# Supplementary Note: Sequential Mutations of an Antibody Fv Against a G39P N-Terminal Domain Protein

The target is the bacterial replicative helicase inhibitor G39P N-terminal domain-containing protein.

Target sequence: MTEDQADYILAQLSVAFPGKPLSVEEVRYWGEKLGPYEFDEAMAAVTLVEDNCRFWPSWAEYKEYLRACRKRPYYELPKGTAMPLSPEEVAKYIQEAREQLRKKAGCGG

Starting design, an antibody Fv with heavy (HC) and light (LC) chains, each numbered sequentially: VH: EVQLQESGPSLVKPSQTLSLTCSVTGDYASLLAVSWIRKFPGNKLEYMGYIKIDDITHYHPSLKSRISITRDTSKNQHYLQLSSVTTEDTATYYCANLNGSYWGEGTLVTVSA VL: DIVLTQSPATLSVTPGDSVSLSCRASQSVSIYLHWYQQKSHESPRLLIKYASTLLSGIPSRFSGSGSGTDFTLSINSVETEDFGMYFCQQGYNETFTFGGGTKLEIK

Predicted structure:
């Protein structure tokens, strides 16, 4: 998936599992790990972890749901899954998080 | 859709082990993380514990010495065992997915001499 | 354990009234507060997760608000199918807990 698609996945997880600010290292780690996966599979996995995880999943947990979604090329959202953010909301959320991390870490964009 | 159904005895004697089964059917049934919740007489709910798909369990501290939650992914079944029951364990027992969006119908278990 | 205190214990209303049910936590649970409805002889039904996220299929007359320790479930224009028990549940730490419930009953 693209970097923008990976950022969207991270935004969805951040909304689903609030209270943990992402570090620059975490954004990079998840971005690298998500890269080989298809966006639609990763979105299906987000809905599964929302039903089955209490906190932000470890990569190991999330990967198990990703592997299951690859075996089923189509996945319907479970009943009671939270509605996804709009693309506009995602962009706003991710930009705010990146700006905060850049100010804190001193990273040049 | 996912469906959950509890099964097991409706009557258990004090000091015995209560054993219940949650059968899961539907799409992605083998990937469901399952919780056990009970409702006491008087409409009080207790979250007993849960099991995740990596088999990591979390139990309510008051039950930790007596409770076991396990699963069999080949059967899409989850199991609750509660040892050394007393009349205080009389309740309706539910299984649900971890975020609470799917529930079984519940099964009443009475602990009586 | 995080104790959740729901008030009032019983709320008697006429269909068409608007109501608010309170849930207060003994310590901050951030937004990890969920609301369930349970009608007689039925299983609990999740209405709202993470304080304010309405589940798909739940009527828009239900809403939730709050964060930290003070949470509210609101029902705008109560309908006859809304009568029953309402529970809050926190998922902030490993030991999930429920409130004692509020009974919504017809006047």

Every structure and every effect on binding described here is a reasonable guess computed by a structure prediction model; none was measured.

## 1. HC L98N + HC Y102F + LC E94W

The first design changed three residues of the starting Fv, which served as the reference. HC L98, in CDR-H3, packed against target N52. HC Y102, in the same loop, only grazed target D51, and LC E94, in CDR-L3, had no lasting contact.

Annotation for the binder: HC L98N + HC Y102F + LC E94W is predicted to make it bind the target no differently. The reference was kept. The N98 side chain hydrogen-bonded to the backbone of target N52 while still packing there, and the N98 backbone bonded to target R54. F102 lost its slight contact, and W94 brushed target F55. Possibly the polar contacts of N98 offset the loss of a greasy side chain, but the three mutations were not separated.

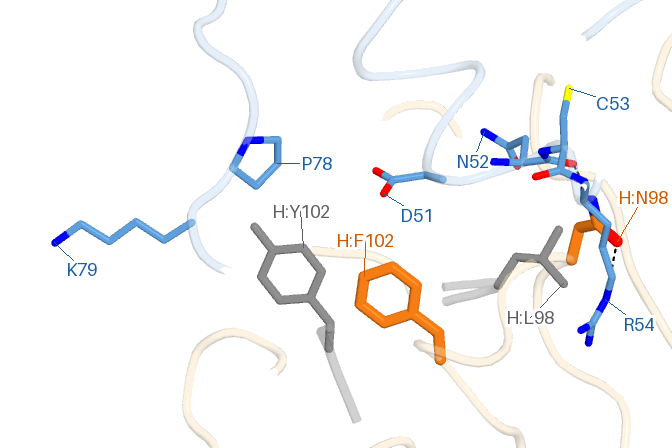
Close-up of HC L98N and HC Y102F, with the old side chains in gray, the new ones in orange and target residues, including D51, N52 and R54, in blue. These views use one predicted model apiece and draw its polar contacts as dashes; the text goes by what most predictions agree on, which may be fewer bonds.

## 2. HC K52Y + HC I53T

Both mutations fell in CDR-H2 of the starting Fv. HC K52 formed a salt bridge with target E61, and its neighbor HC I53 packed against target E64 and Y65.

Our model suggests that HC K52Y + HC I53T hinders recognition of the target, so the reference again stood. The model could not place this variant reliably, and its new contacts cannot be read. A plausible reason is that tyrosine has no positive charge to pair with E61, while threonine is smaller and more polar than isoleucine. The share of each mutation is unknown.

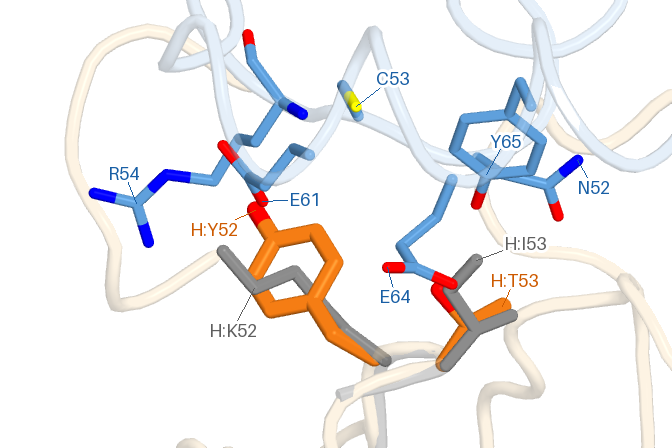
Close-up of HC K52Y and HC I53T, the variant laid onto the earlier design's pose, with target E61, E64 and Y65 among the residues drawn.

## 3. HC L32Y

This design carried a single mutation in CDR-H1. In the reference, HC L32 made only slight contact with target N52.

Taken on its own, HC L32Y appears to favor binding, and the predicted gain was large. Y32 packed against target L48, D51 and N52 and hydrogen-bonded to D51. Elsewhere, LC K49 gained a salt bridge with target E50, and HC D54 no longer sat close to the like-charged target E61. The likely reason is that tyrosine combines a broad aromatic ring with a hydroxyl group, suiting a site that is part greasy and part polar. HC Y32 was carried forward in the new reference.

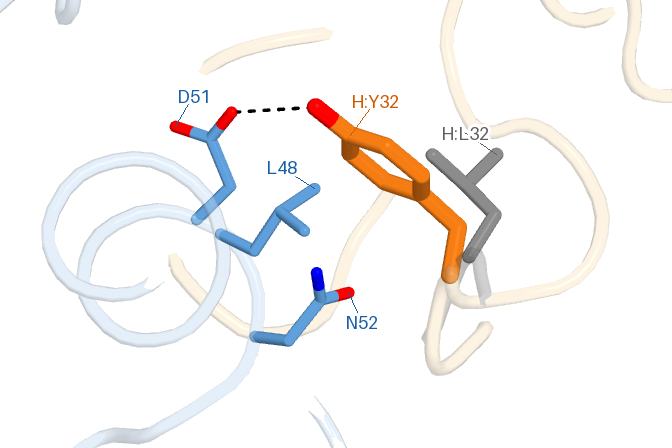
Close-up of HC L32Y, with target L48, D51 and N52 drawn.

## 4. HC A29V + HC Y32L

Two CDR-H1 residues changed together. HC A29 had no steady contact with the target. HC Y32 packed against target L48, D51 and N52 and hydrogen-bonded to D51; Y32L restored the starting leucine.

If HC A29V + HC Y32L is tested, it should come out far behind the reference, according to the prediction. HC Y32 and A29 were therefore retained. No trustworthy placement was obtained for the variant. Leucine cannot replace the hydrogen bond to D51, which probably explains part of the loss; what A29V added remains open.

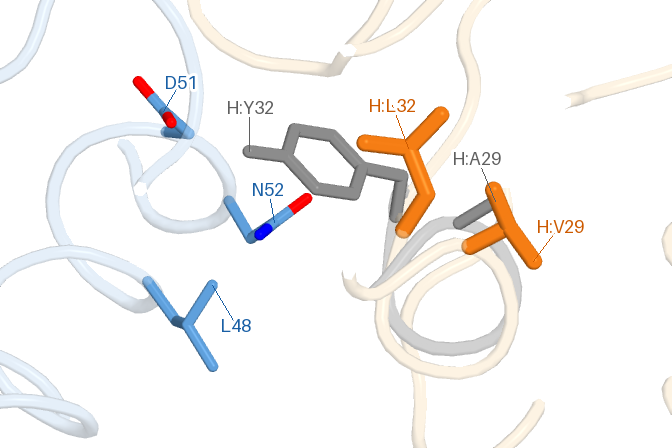
Close-up of HC Y32L and HC A29V, with target L48, D51 and N52 drawn.

## 5. LC G91R

LC G91 lies in CDR-L3, where it came only lightly near target F55. The mutation put a long, positively charged side chain there.

LC G91R yields a binder that, compared to the reference, is predicted to grip the target less firmly. The reference kept G91. R91 made only glancing contact with target R54 and F55. The contacts around it were reshuffled: the HC N99 side chain bonded to the backbone of target C53, HC S101 bonded to D51, and the LC Y92 backbone bonded to R54. Hydrogen bonds to R54 from the HC L98 backbone, LC H34 and LC Q89 were lost. Repulsion between R91 and the like-charged R54 may have contributed.

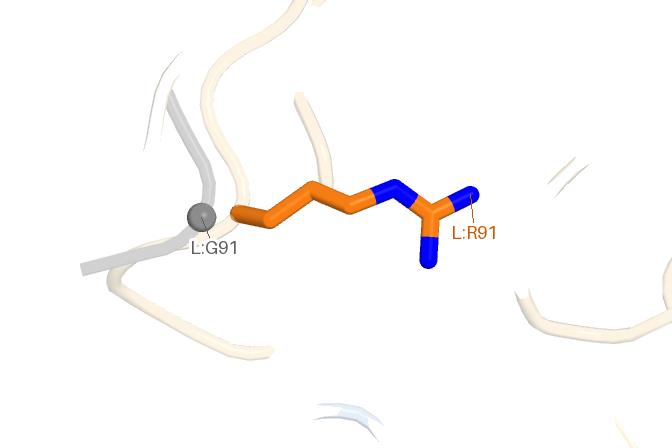
Close-up of LC G91R, with no target residue close enough to be drawn.

## 6. HC Y32F

This mutation removed only the hydroxyl group of HC Y32, the CDR-H1 residue that packed against target L48, D51 and N52 and hydrogen-bonded to D51.

Annotation for the binder: HC Y32F is predicted to make it bind the target worse, and Y32 stayed in the reference. F32 still packed against D51 and N52 but lost its contact with L48 and the hydrogen bond to D51. Because the aromatic ring was kept, the result suggests that the hydroxyl group matters here.

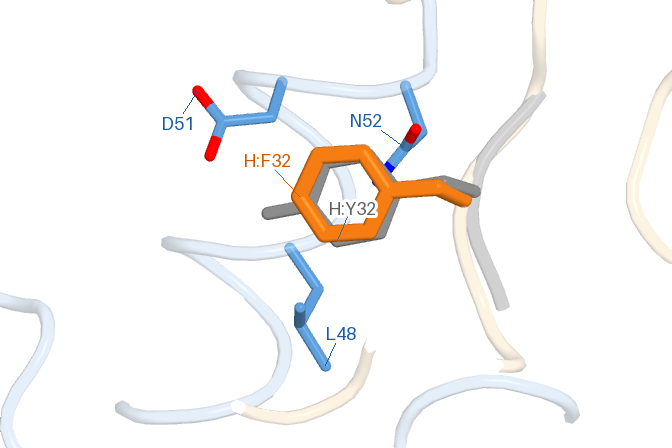
Close-up of HC Y32F, with target L48, D51 and N52 drawn.

## 7. HC Y28S + HC Y32F + LC G91D

Here Y32F was combined with two other mutations. HC Y28, in CDR-H1, packed against target L48, R72 and P78 and hydrogen-bonded to R72. HC Y32 contacted L48, D51 and N52, and LC G91, in CDR-L3, barely reached F55.

Our model suggests that HC Y28S + HC Y32F + LC G91D strongly hinders recognition of the target. The reference was unchanged. The predicted pose was too uncertain to yield contacts. Y32F alone had already been unfavorable, and serine offers far less surface than tyrosine at position 28, so both probably contributed. The effect of G91D cannot be isolated.

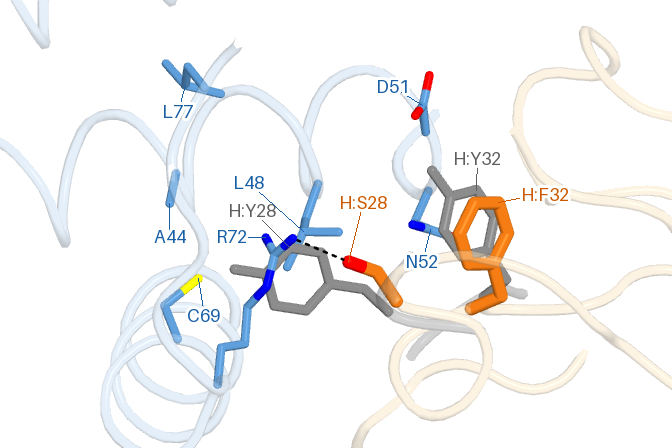
Close-up of HC Y28S and HC Y32F, with target L48, D51, N52 and R72 among the residues drawn.

## 8. HC Y32I + LC K49F + LC Y50W

HC Y32 was changed again, alongside two light-chain residues. LC K49, a framework residue, formed a salt bridge with target E50. LC Y50, in CDR-L2, packed against target P18 and R54, and its side chain hydrogen-bonded to the backbone of R54.

Taken together, HC Y32I + LC K49F + LC Y50W appears to disfavor binding, with a large predicted loss. All three original residues were retained. The variant's placement was unreliable, leaving no contacts to compare. Isoleucine cannot form Y32's hydrogen bond and phenylalanine cannot form K49's salt bridge, which may account for some of the loss, but the mutations were not resolved individually.

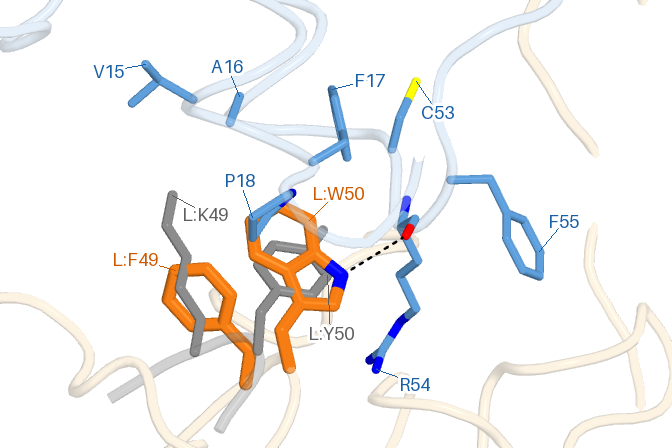
Close-up of LC Y50W and LC K49F, with target P18, R54 and F55 among the residues drawn.

## 9. HC Y28S + HC I53A

Both mutations shortened heavy-chain side chains. HC Y28 packed against target L48, R72 and P78 and hydrogen-bonded to R72; HC I53, in CDR-H2, packed against target Y65.

If HC Y28S + HC I53A is tested, it should come out far behind the reference, the model predicts. Y28 and I53 were kept. S28 touched only L48, and A53 barely met Y65. The salt bridge between LC K49 and target E50 also disappeared. The likely reason is lost surface contact at both positions, though their shares are unknown.

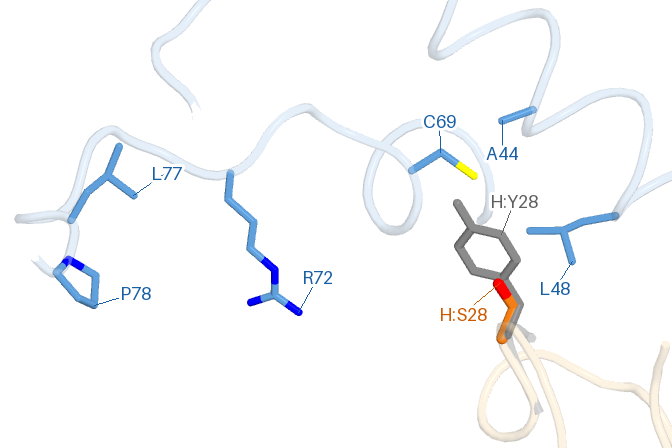
Close-up of HC Y28S, with target L48, R72 and P78 among the residues drawn.

## 10. HC N99M + LC I31V + LC F96L

HC N99, in CDR-H3, hydrogen-bonded through its side chain to the backbone of target E50, shared a backbone-to-backbone bond with D51 and packed against D51. LC I31, in CDR-L1, packed against target P18 and G19, and LC F96, in CDR-L3, against R54.

HC N99M + LC I31V + LC F96L yields a binder that, compared to the reference, is predicted to grip the target more firmly. M99 kept the backbone bond to D51 and packed across D51, N52, C53 and R54. V31 touched only G19, lightly, while L96 still packed against R54. HC Y28 gained contact with A44, HC L31 with L48, and HC S101 a hydrogen bond to D51. Bonds from the HC L98 backbone and LC H34 to R54, and the K49–E50 salt bridge, were lost. Methionine's longer, nonpolar side chain may explain part of the gain, but no mutation was isolated. All three entered the new reference.

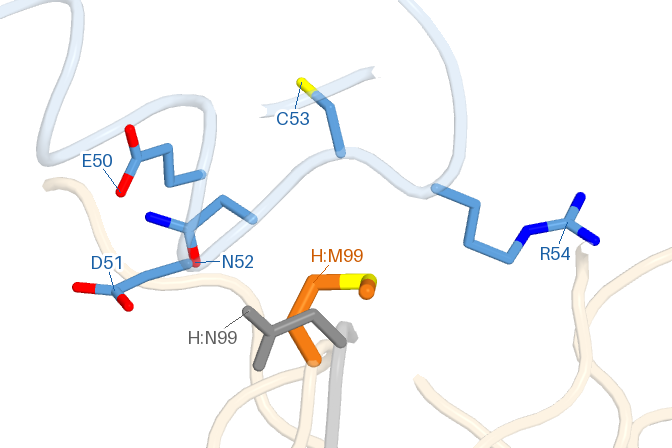
Close-up of HC N99M, with target E50, D51, N52, C53 and R54 drawn.

## 11. HC I53V + LC Y32G + LC T53N

HC I53 packed against target Y65. LC Y32, in CDR-L1, packed against target F55, and LC T53, in CDR-L2, lay at the edge of P18.

Annotation for the binder: HC I53V + LC Y32G + LC T53N is predicted to make it bind the target far worse. The reference did not change. The interface could not be modelled with confidence. Glycine has no side chain to set against F55, so Y32G is a plausible contributor, but the combination does not prove it.

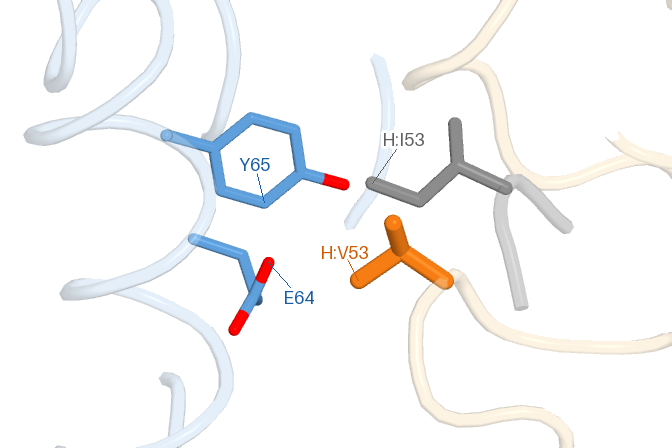
Close-up of HC I53V, with target E64 and Y65 drawn.

## 12. HC Y102L + LC Y32V + LC Y50W

HC Y102 barely touched target D51. LC Y32 packed against F55, while LC Y50 packed against P18 and bonded through its side chain to the backbone of R54.

Our model suggests that HC Y102L + LC Y32V + LC Y50W strongly hinders recognition of the target, and the reference remained in place. L102 still grazed D51, and V32 only skimmed F55. W50 packed against F17, P18 and F55 and bonded to the backbone of A16, but no longer to that of R54. HC Y28 lost A44, HC L31 lost L48 and HC M99 lost N52. The greater bulk of W50 evidently did not compensate for the other predicted losses.

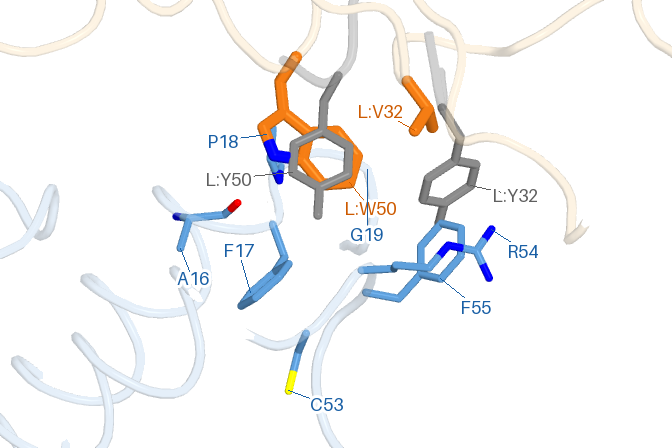
Close-up of LC Y50W and LC Y32V, with target A16, F17, P18, R54 and F55 among the residues drawn.

## 13. LC Y32H + LC Y50K

The same two light-chain tyrosines were changed without any heavy-chain mutation. Y32 packed against target F55; Y50 packed against P18 and bonded to the backbone of R54.

Taken together, LC Y32H + LC Y50K appears to disfavor binding, again by a large predicted margin. Both tyrosines were retained. H32 still packed against F55, whereas K50 lost P18 and R54 and bonded to the backbone of A16 instead. Losing the aromatic ring at position 50 is a plausible cause, although Y32H may also have contributed.

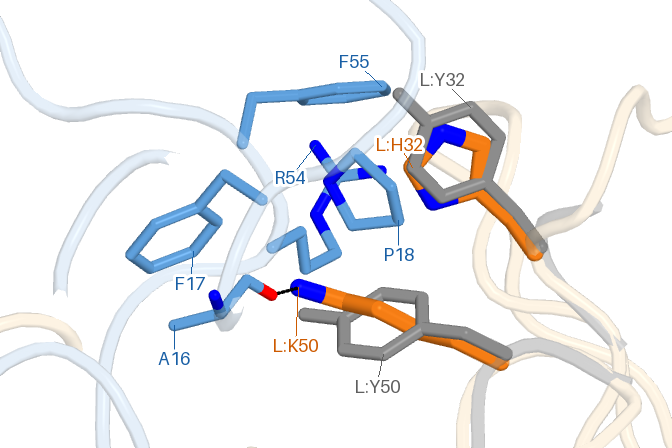
Close-up of LC Y50K and LC Y32H, the old binder laid onto the new pose, with target A16, F17, P18, R54 and F55 drawn.

## 14. LC E94D

LC E94, in CDR-L3, made only slight contact with target R54. The mutation kept its negative charge on a shorter side chain.

If LC E94D is tested, it should come out level with the reference, by the model's estimate. E94 therefore stayed. D94 formed a salt bridge with R54, and HC Y50 gained a hydrogen bond to the same residue. The contacts do not explain why these additions brought no predicted gain.

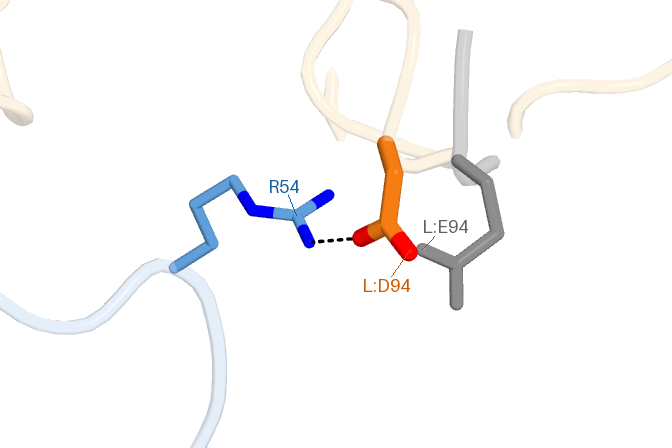
Close-up of LC E94D, with target R54 drawn.

## 15. HC L31G + LC E94D

E94D was tried again, now with a CDR-H1 mutation. HC L31 packed against target L48, Y65 and A68; LC E94 still only brushed R54.

HC L31G + LC E94D yields a binder that, compared to the reference, is predicted to grip the target more firmly. The G31 backbone hydrogen-bonded to target N52. D94 again formed its salt bridge with R54, and HC Y50 its hydrogen bond. HC I53 also packed against E64, and LC V31 against P18. Since E94D alone was neutral, the gain seems to depend on L31G, alone or in combination; why losing leucine's contacts should help is not clear from the structure. Both mutations were carried into the new reference.

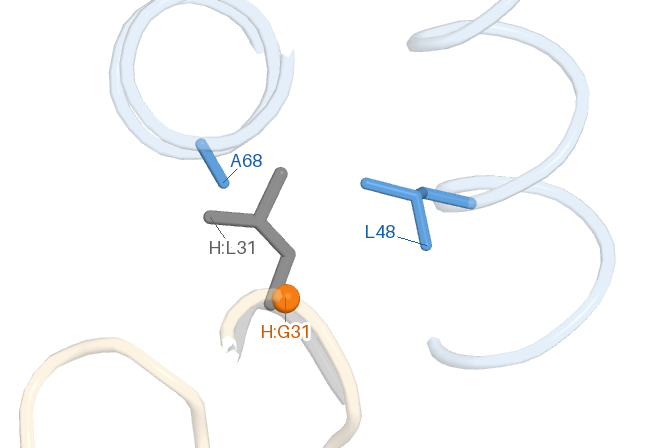
Close-up of HC L31G, the old binder laid onto the new pose, with target L48 and A68 drawn.

## 16. HC G31L + HC A33S + HC M99N

Two of these mutations restored starting residues. The HC G31 backbone bonded to target N52. HC A33, also in CDR-H1, packed against N52 and bonded to it through its backbone. HC M99 packed across D51, N52, C53 and R54 and kept a backbone-to-backbone bond with D51.

Annotation for the binder: HC G31L + HC A33S + HC M99N is predicted to make it bind the target far worse. The reference stood. L31 packed against L48 and A68, S33 kept only its backbone bond, and N99 bonded to the backbone of E50 but packed only against D51. HC I53 lost E64, and LC V31 and Y32 both lost P18. The narrower reach of N99 may be one cause; the mutations were not separated.

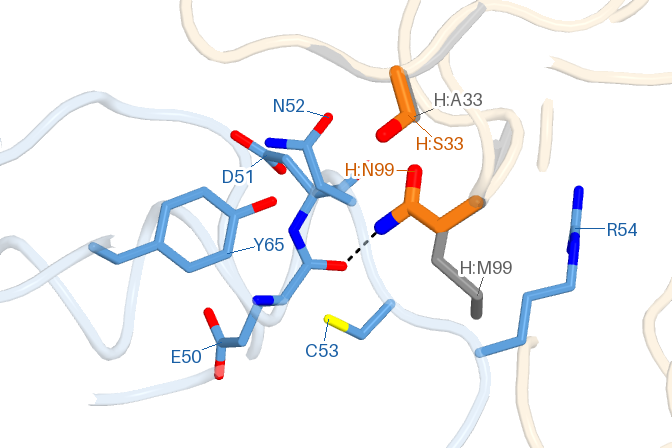
Close-up of HC M99N and HC A33S, the old binder laid onto the new pose, with target E50, D51, N52, C53, R54 and Y65 drawn.

## Overall best design

The best design overall was the fifteenth, predicted to be far better than the starting Fv. It differs by HC L31G + L32Y + N99M and LC I31V + E94D + F96L.

Best design: VH: EVQLQESGPSLVKPSQTLSLTCSVTGDYASGYAVSWIRKFPGNKLEYMGYIKIDDITHYHPSLKSRISITRDTSKNQHYLQLSSVTTEDTATYYCANLMGSYWGEGTLVTVSA VL: DIVLTQSPATLSVTPGDSVSLSCRASQSVSVYLHWYQQKSHESPRLLIKYASTLLSGIPSRFSGSGSGTDFTLSINSVETEDFGMYFCQQGYNDTLTFGGGTKLEIK

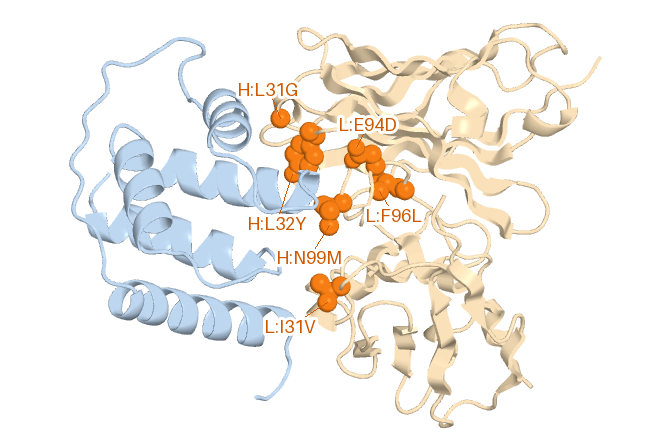
The whole final complex, with the target in pale blue, the binder in pale orange and the side chains that differ from the start as orange spheres.

## What this target wants from a binder

The predictions favor a heavy chain centered on target L48 and D51–R54. The clearest position is HC 32: tyrosine outperformed both leucine and phenylalanine in single changes, pointing to a need for both a ring and a hydroxyl group. HC 99 seems to prefer a long, nonpolar side chain such as methionine, and HC 31 a glycine, although both lessons come from combined mutations.

Around this center, the predictions favor keeping tyrosine at HC 28, lysine at HC 52 to face E61, and isoleucine at HC 53 to pack near Y65. Every design that replaced one of them fared worse, but always with other changes present.

On the light chain, tyrosines at LC 32 and LC 50 appear well suited to P18, R54 and F55; all their replacements occurred in unfavorable combinations. A small residue is favored at LC 91, where arginine alone was harmful. An acidic residue at LC 94 can pair with R54, though aspartate alone gave no advantage over glutamate.

The predictions advise against adding positive charge beside R54, trimming the side chains that pack on the target, or assuming that more contacts mean tighter binding.